An arginine on a loop, at the rim of a patch of β-strands, marks the binding site on this thioesterase from a Desulfobacteraceae bacterium. A 75-residue minibinder lays its second and third helices across those strands.

Target sequence: MLKEMSAKEPFTRLLDIKTLEVKAGYARVQAKIVKDMLNIHSITHGGALFGLVDEAFELASNSHGRVALALNMNITFFASTGEGDVLTAEAKEVFRSNRTATYQIDVTKGEENLIAKCQALVYRKRQPLPGLEEGDKT

Starting binder: GEEELEEVLAEFEAAAPQLPDPDLRAGFRAYVRTNLDVMREQLERAGDDPRRRAAIIEIAVGNIRQALRTLRALQ

Predicted starting complex, target first:
């Protein structure tokens, strides 16, 4: 259950990321921007935005039960956001084959305010996700 | 500029068939396509500002060059 694994990740807890949906080739996560996520200009730090993107991407890319390793990721910022904004990252699989997959991750504020887009190219390994295969080692 | 974009896309199209695995070829083509789609959206939002448009195209060229370097590393 990827949703439960995401809730246990320290980084997910650090950014207070909530997983809204995970299914085959798809994930949607959300976070509220807090003061600790702001840059020196008091707008949302690009790193916080990318952290949200990466969580959506991780859930979507691993949703098929195979290890997926990013080869390339490109992020484009369309608008700034700030403290109090609620941001949603939505990862969609736009292509998948035996060896690769491509994901488009969109960050929005509300329904229509595009904040960022990320394109990710992954290499898909034959092996199952190590945590799922080996069980919980906590 | 647009000439450099055409050049890097031509270079990509020449290199992609050299990958022996058709799944890898399709994956790189899909990835380049998504990057071009984002470039087109950026251009649409930039309107006719020539400096902003040139910067957007330069970034897209860089992204495709990065993909090309990754592709060649897998050959």

Every structure and every verdict on binding here comes from computation, not from experiment. Each candidate makes one edit to the incumbent, the best design so far, and is compared with it.

## Candidate 1: position 45

What does leucine in place of Arg45 do in binder helix 2? Predicted affinity stays about the same. Arginine rests against target Phe78, whereas leucine finds no steady partner, and binder Val38 loses touch with target Thr76 and Lys117. These contacts seem dispensable here, and the starting design remains the incumbent.

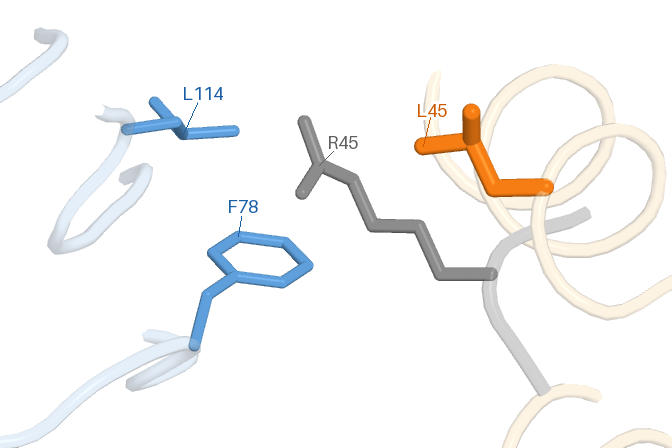
Leucine (orange) in place of binder Arg45 (gray), with target Phe78 and Leu114 (blue). Here and below, any dashes link polar atoms that lie close in one sampled model; the text counts only contacts that most of the models share.

## Candidate 2: position 31

How does helix 2 take tryptophan in place of Tyr31? This candidate is expected to be a weaker binder. Tyrosine nestles among target Asn72, Thr102, Gln119, Ala120 and Leu121 and hydrogen-bonds to Asn74. The variant cannot be placed reliably, so crowding by the larger ring is only a plausible explanation.

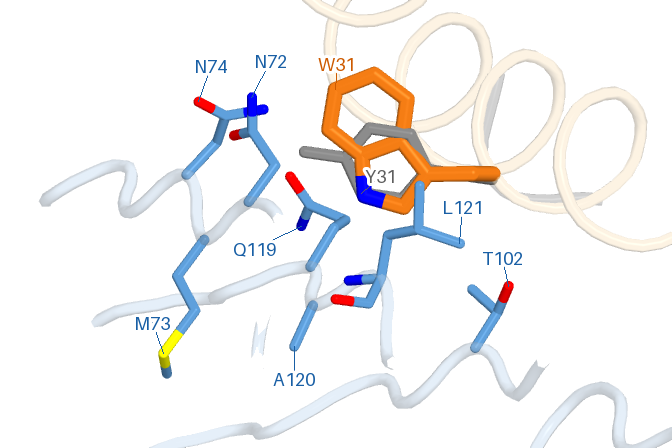
Tryptophan in place of binder Tyr31, with target Asn72, Asn74, Gln119 and Leu121.

## Candidate 3: position 38

What about arginine in place of Val38, further along helix 2? The modelled interface deteriorates. Valine sits against target Thr76, Lys117 and Gln119. A long, positive side chain may fit poorly beside that lysine, although the variant's position on the target is too uncertain to tell.

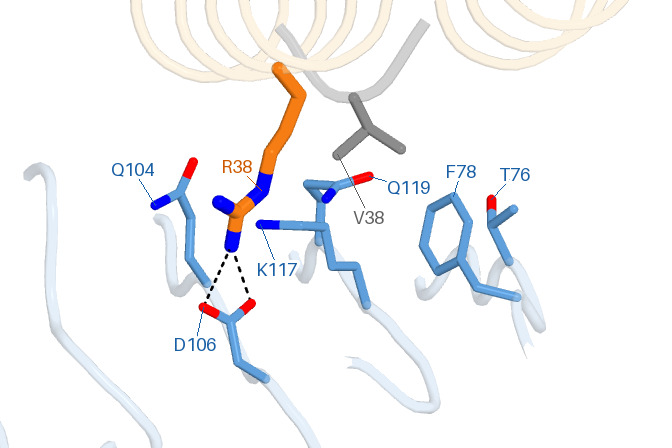
Arginine in place of binder Val38, with target Thr76, Lys117 and Gln119.

## Candidate 4: position 24

Does methionine in place of Leu24, early in helix 2, make a difference? The modelled interaction is essentially unchanged. Leucine touches only target Arg99, while methionine also reaches Thr100 and Tyr123, and the backbone of binder Gly27 gains a hydrogen bond to target Thr102. The extra contacts bring no clear benefit, and the edit is dropped.

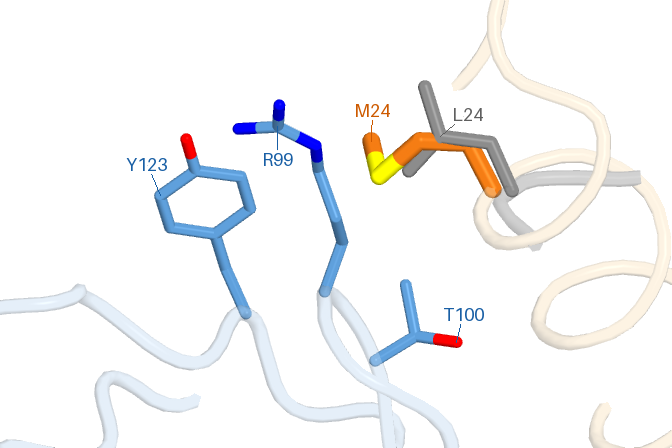
Methionine in place of binder Leu24, with target Arg99, Thr100 and Tyr123.

## Candidate 5: position 26

What follows from leucine in place of Ala26 in helix 2? The complex is predicted to be about as stable, so the incumbent stays. Both side chains meet target Phe95, suggesting that a methyl group suffices. New contacts elsewhere, with target Asn98 and Thr102, leave the balance where it was.

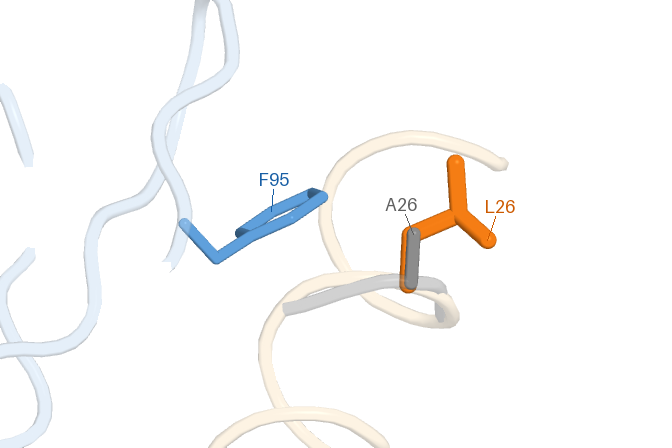
Leucine in place of binder Ala26, with target Phe95.

## Candidate 6: position 35

How does threonine in place of Asn35 fare in mid-helix 2? It is expected to reduce affinity. Asparagine hydrogen-bonds to target Asn74 and Gln119, and the variant has no dependable binding geometry. The shorter threonine may miss bonds that this incumbent relies on.

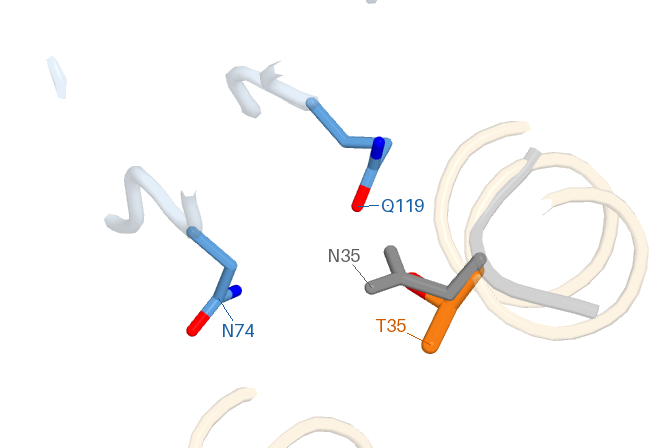
Threonine in place of binder Asn35, with target Asn74 and Gln119.

## Candidate 7: position 21

What happens with serine in place of Asp21, in the loop before helix 2? The modelled interface holds level, and the edit is not kept. Aspartate forms a salt bridge with target Arg99, while serine makes no lasting contact. The charge pair may add little, as is common where water competes for both partners.

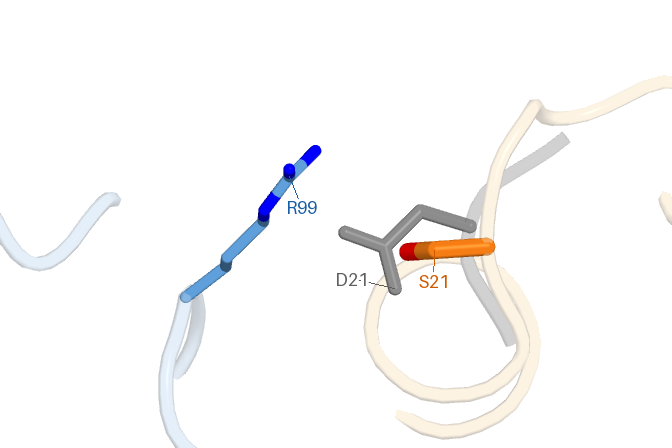
Serine in place of binder Asp21, with target Arg99.

## Candidate 8: position 34

What does glutamine in place of Thr34 do in helix 2? The modelled interaction gets stronger, making this the new incumbent. Threonine touches only target Val94. Glutamine keeps that contact, adds Gln119, and hydrogen-bonds to target Thr102 and the backbone of Tyr103. Its length probably brings an amide to polar groups that threonine cannot bond with.

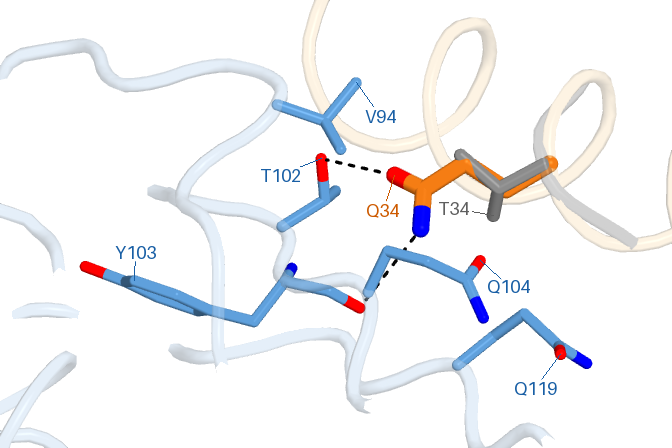
Glutamine in place of binder Thr34, with target Val94, Thr102, Tyr103 and Gln119.

## Candidate 9: position 41

How about leucine in place of Glu41, late in helix 2? It is predicted to stabilize the complex greatly and is carried forward. Glutamate's salt bridge to target Lys117 gives way to contact with Phe78, whose ring suits a nonpolar neighbour.

Elsewhere, binder Leu71 and Leu74 now meet target Leu121 and Tyr123 respectively, while binder Phe28 leaves target Leu121 and binder Tyr31 loses its bond to target Asn74. The gain may therefore reflect a wider resettling as well as the local contact.

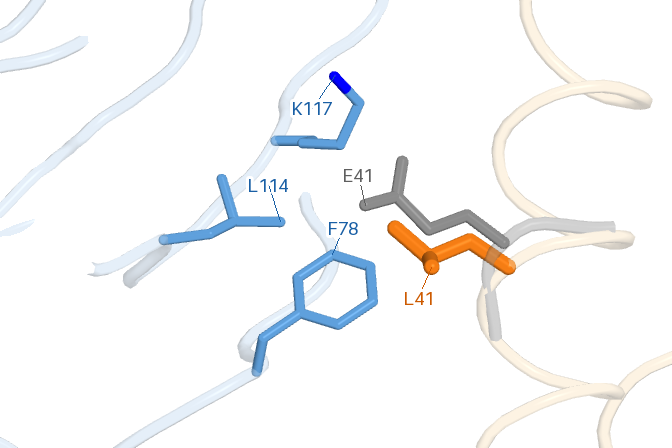
Leucine in place of binder Glu41, with target Phe78, Leu114 and Lys117.

## Candidate 10: position 66

In helix 3, what comes of serine in place of Gln66? The modelled interaction gets weaker. Glutamine only grazes target Asn72, whereas serine hydrogen-bonds to it, and binder Leu41 gains contact with target Lys117. These contacts do not explain the decline.

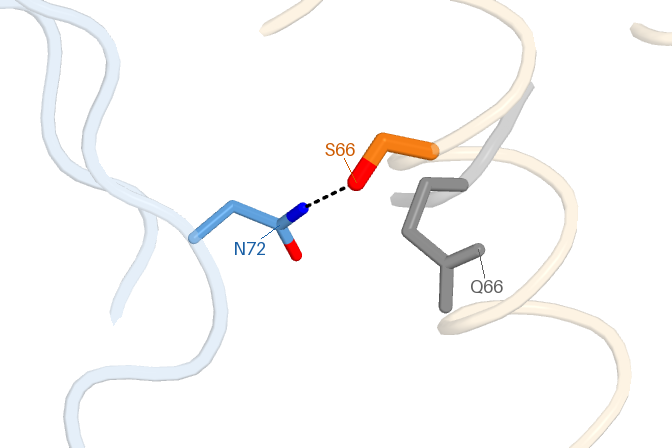
Serine in place of binder Gln66, with target Asn72.

## Candidate 11: position 59

How does helix 3 take lysine in place of Ile59? The edit is expected to enhance affinity, and it joins Gln34 and Leu41 in the incumbent. Isoleucine has no regular partner on the target, but lysine hydrogen-bonds to the backbone of target Ile75. Its long, amine-tipped chain plausibly reaches an available carbonyl on that strand.

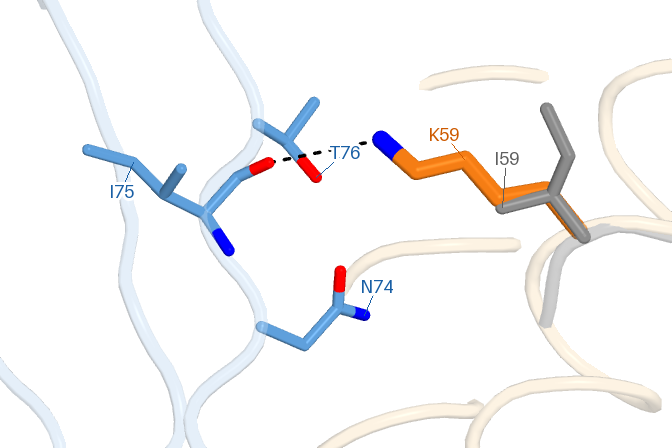
Lysine in place of binder Ile59, with target Asn74, Ile75 and Thr76.

## Candidate 12: position 35

What does threonine in place of Asn35 do on the present incumbent? This time predicted affinity hardly moves, and asparagine stays. Threonine merely brushes target Asn74 and Gln119, giving up the hydrogen bonds to both. The edits adopted since candidate 6 may together make those bonds less necessary, though none can be singled out.

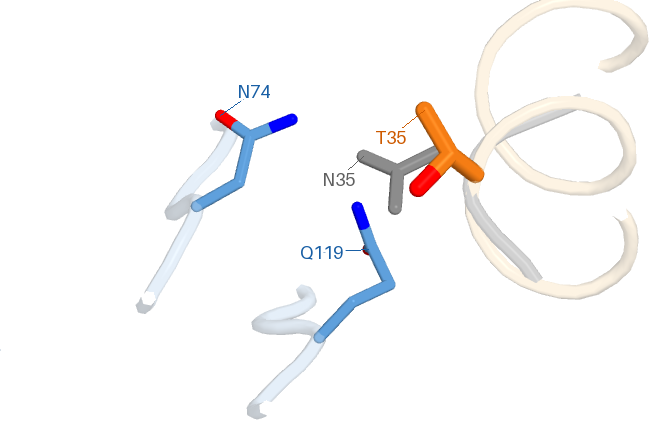
Threonine in place of binder Asn35, with target Asn74 and Gln119.

## Candidate 13: position 35

And lysine in place of Asn35? It is predicted to destabilize the complex. Lysine keeps the hydrogen bond to target Asn74 but not the one to Gln119. Binder Lys59 and Asn63 also lose their bonds to target Ile75 and Asn74, with Asn63 switching to target Asn72. Since this incumbent tolerates threonine, the likelier problem is a long, charged side chain disturbing its neighbours.

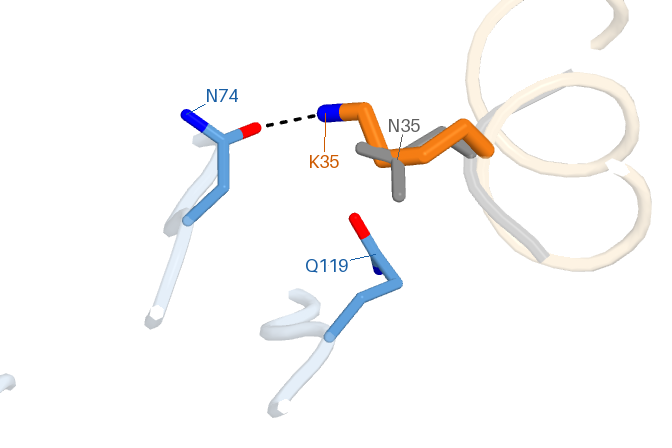
Lysine in place of binder Asn35, with target Asn74 and Gln119.

## Candidate 14: position 71

Does isoleucine in place of Leu71 in binder helix 3 matter? Yes, the modelled interface deteriorates. Leucine leans on target Leu121, whereas isoleucine makes no consistent contact. Binder Leu74 also loses its hold on target Arg99 and Tyr123. The two side chains are isomers, so shape is the probable cause, with isoleucine branching closer to the backbone.

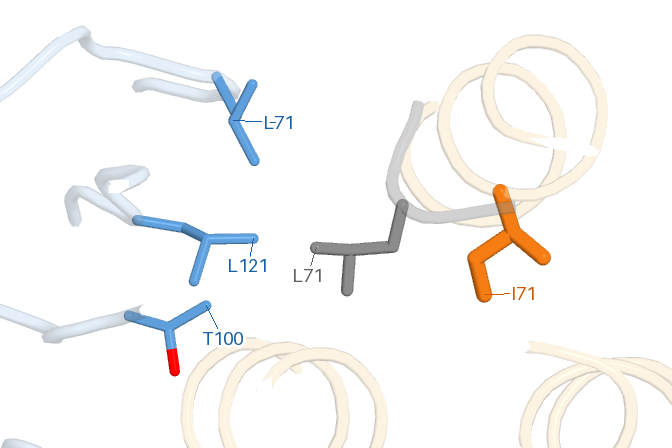
Isoleucine in place of binder Leu71, with the target's own Leu71, Thr100 and Leu121.

## Candidate 15: position 23

What happens with tryptophan in place of Asp23, near the start of helix 2? This candidate is expected to be a far weaker binder. In the incumbent, aspartate hydrogen-bonds to target Ser97 and the backbone of Asn98, Arg99 and Thr100. A small carboxylate suits a loop's backbone amides, and a bulky indole probably cannot substitute, although no trustworthy arrangement emerges for the variant.

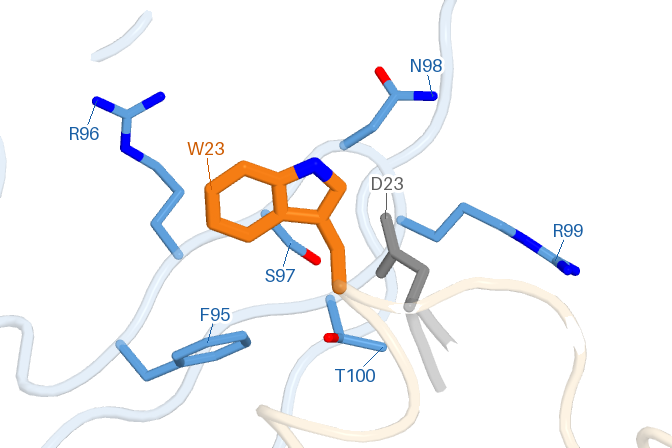
Tryptophan in place of binder Asp23, overlaid on the incumbent's pose, with target Ser97, Asn98, Arg99 and Thr100.

## Candidate 16: position 31

How does phenylalanine in place of Tyr31 fare in helix 2? Expected affinity is much the same, so tyrosine stays. The ring keeps its target neighbours and adds Thr102, but cannot hydrogen-bond to Asn72. Binder Gln34 gains a bond to target Gln104, while binder Lys59 loses its bond to target Ile75. Alongside the earlier tryptophan result, this suggests that ring size matters more than the hydroxyl.

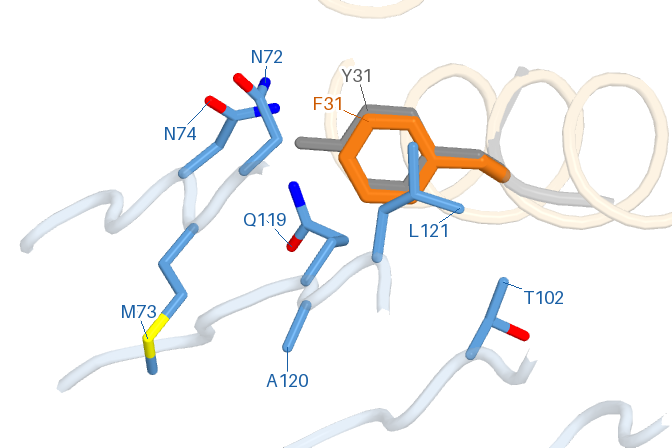
Phenylalanine in place of binder Tyr31, with target Asn72, Thr102, Gln119 and Leu121.

## What the predictions favor

The best design is candidate 11, with glutamine in place of Thr34, leucine in place of Glu41 and lysine in place of Ile59. Its interface is confidently modelled, and it is expected to be a far stronger binder than the starting design.

Final binder: GEEELEEVLAEFEAAAPQLPDPDLRAGFRAYVRQNLDVMRLQLERAGDDPRRRAAIIEKAVGNIRQALRTLRALQ

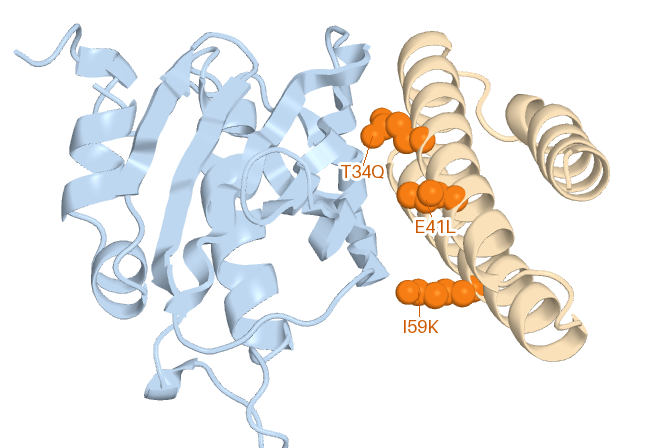
The final complex, with the target pale blue, the binder pale orange and the side chains that differ from the start as orange spheres.

Along binder helix 2, the predictions favor a small hydrogen-bond acceptor at 23 for the target's Ser97–Thr100 loop, a single aromatic ring at 31, a long amide at 34, compact valine at 38 and nonpolar leucine at 41 beside target Phe78. Asparagine suits position 35, with threonine tolerated only in the later design. On helix 3, they favor lysine at 59 reaching the target backbone, leucine at 71 against target Leu121 and, for unclear reasons, glutamine over serine at 66.

Binder positions 21, 24, 26 and 45 appear indifferent to the one edit tried at each. The predictions argue against tryptophan at 23 or 31, long positive side chains at 35 or 38, and isoleucine at 71.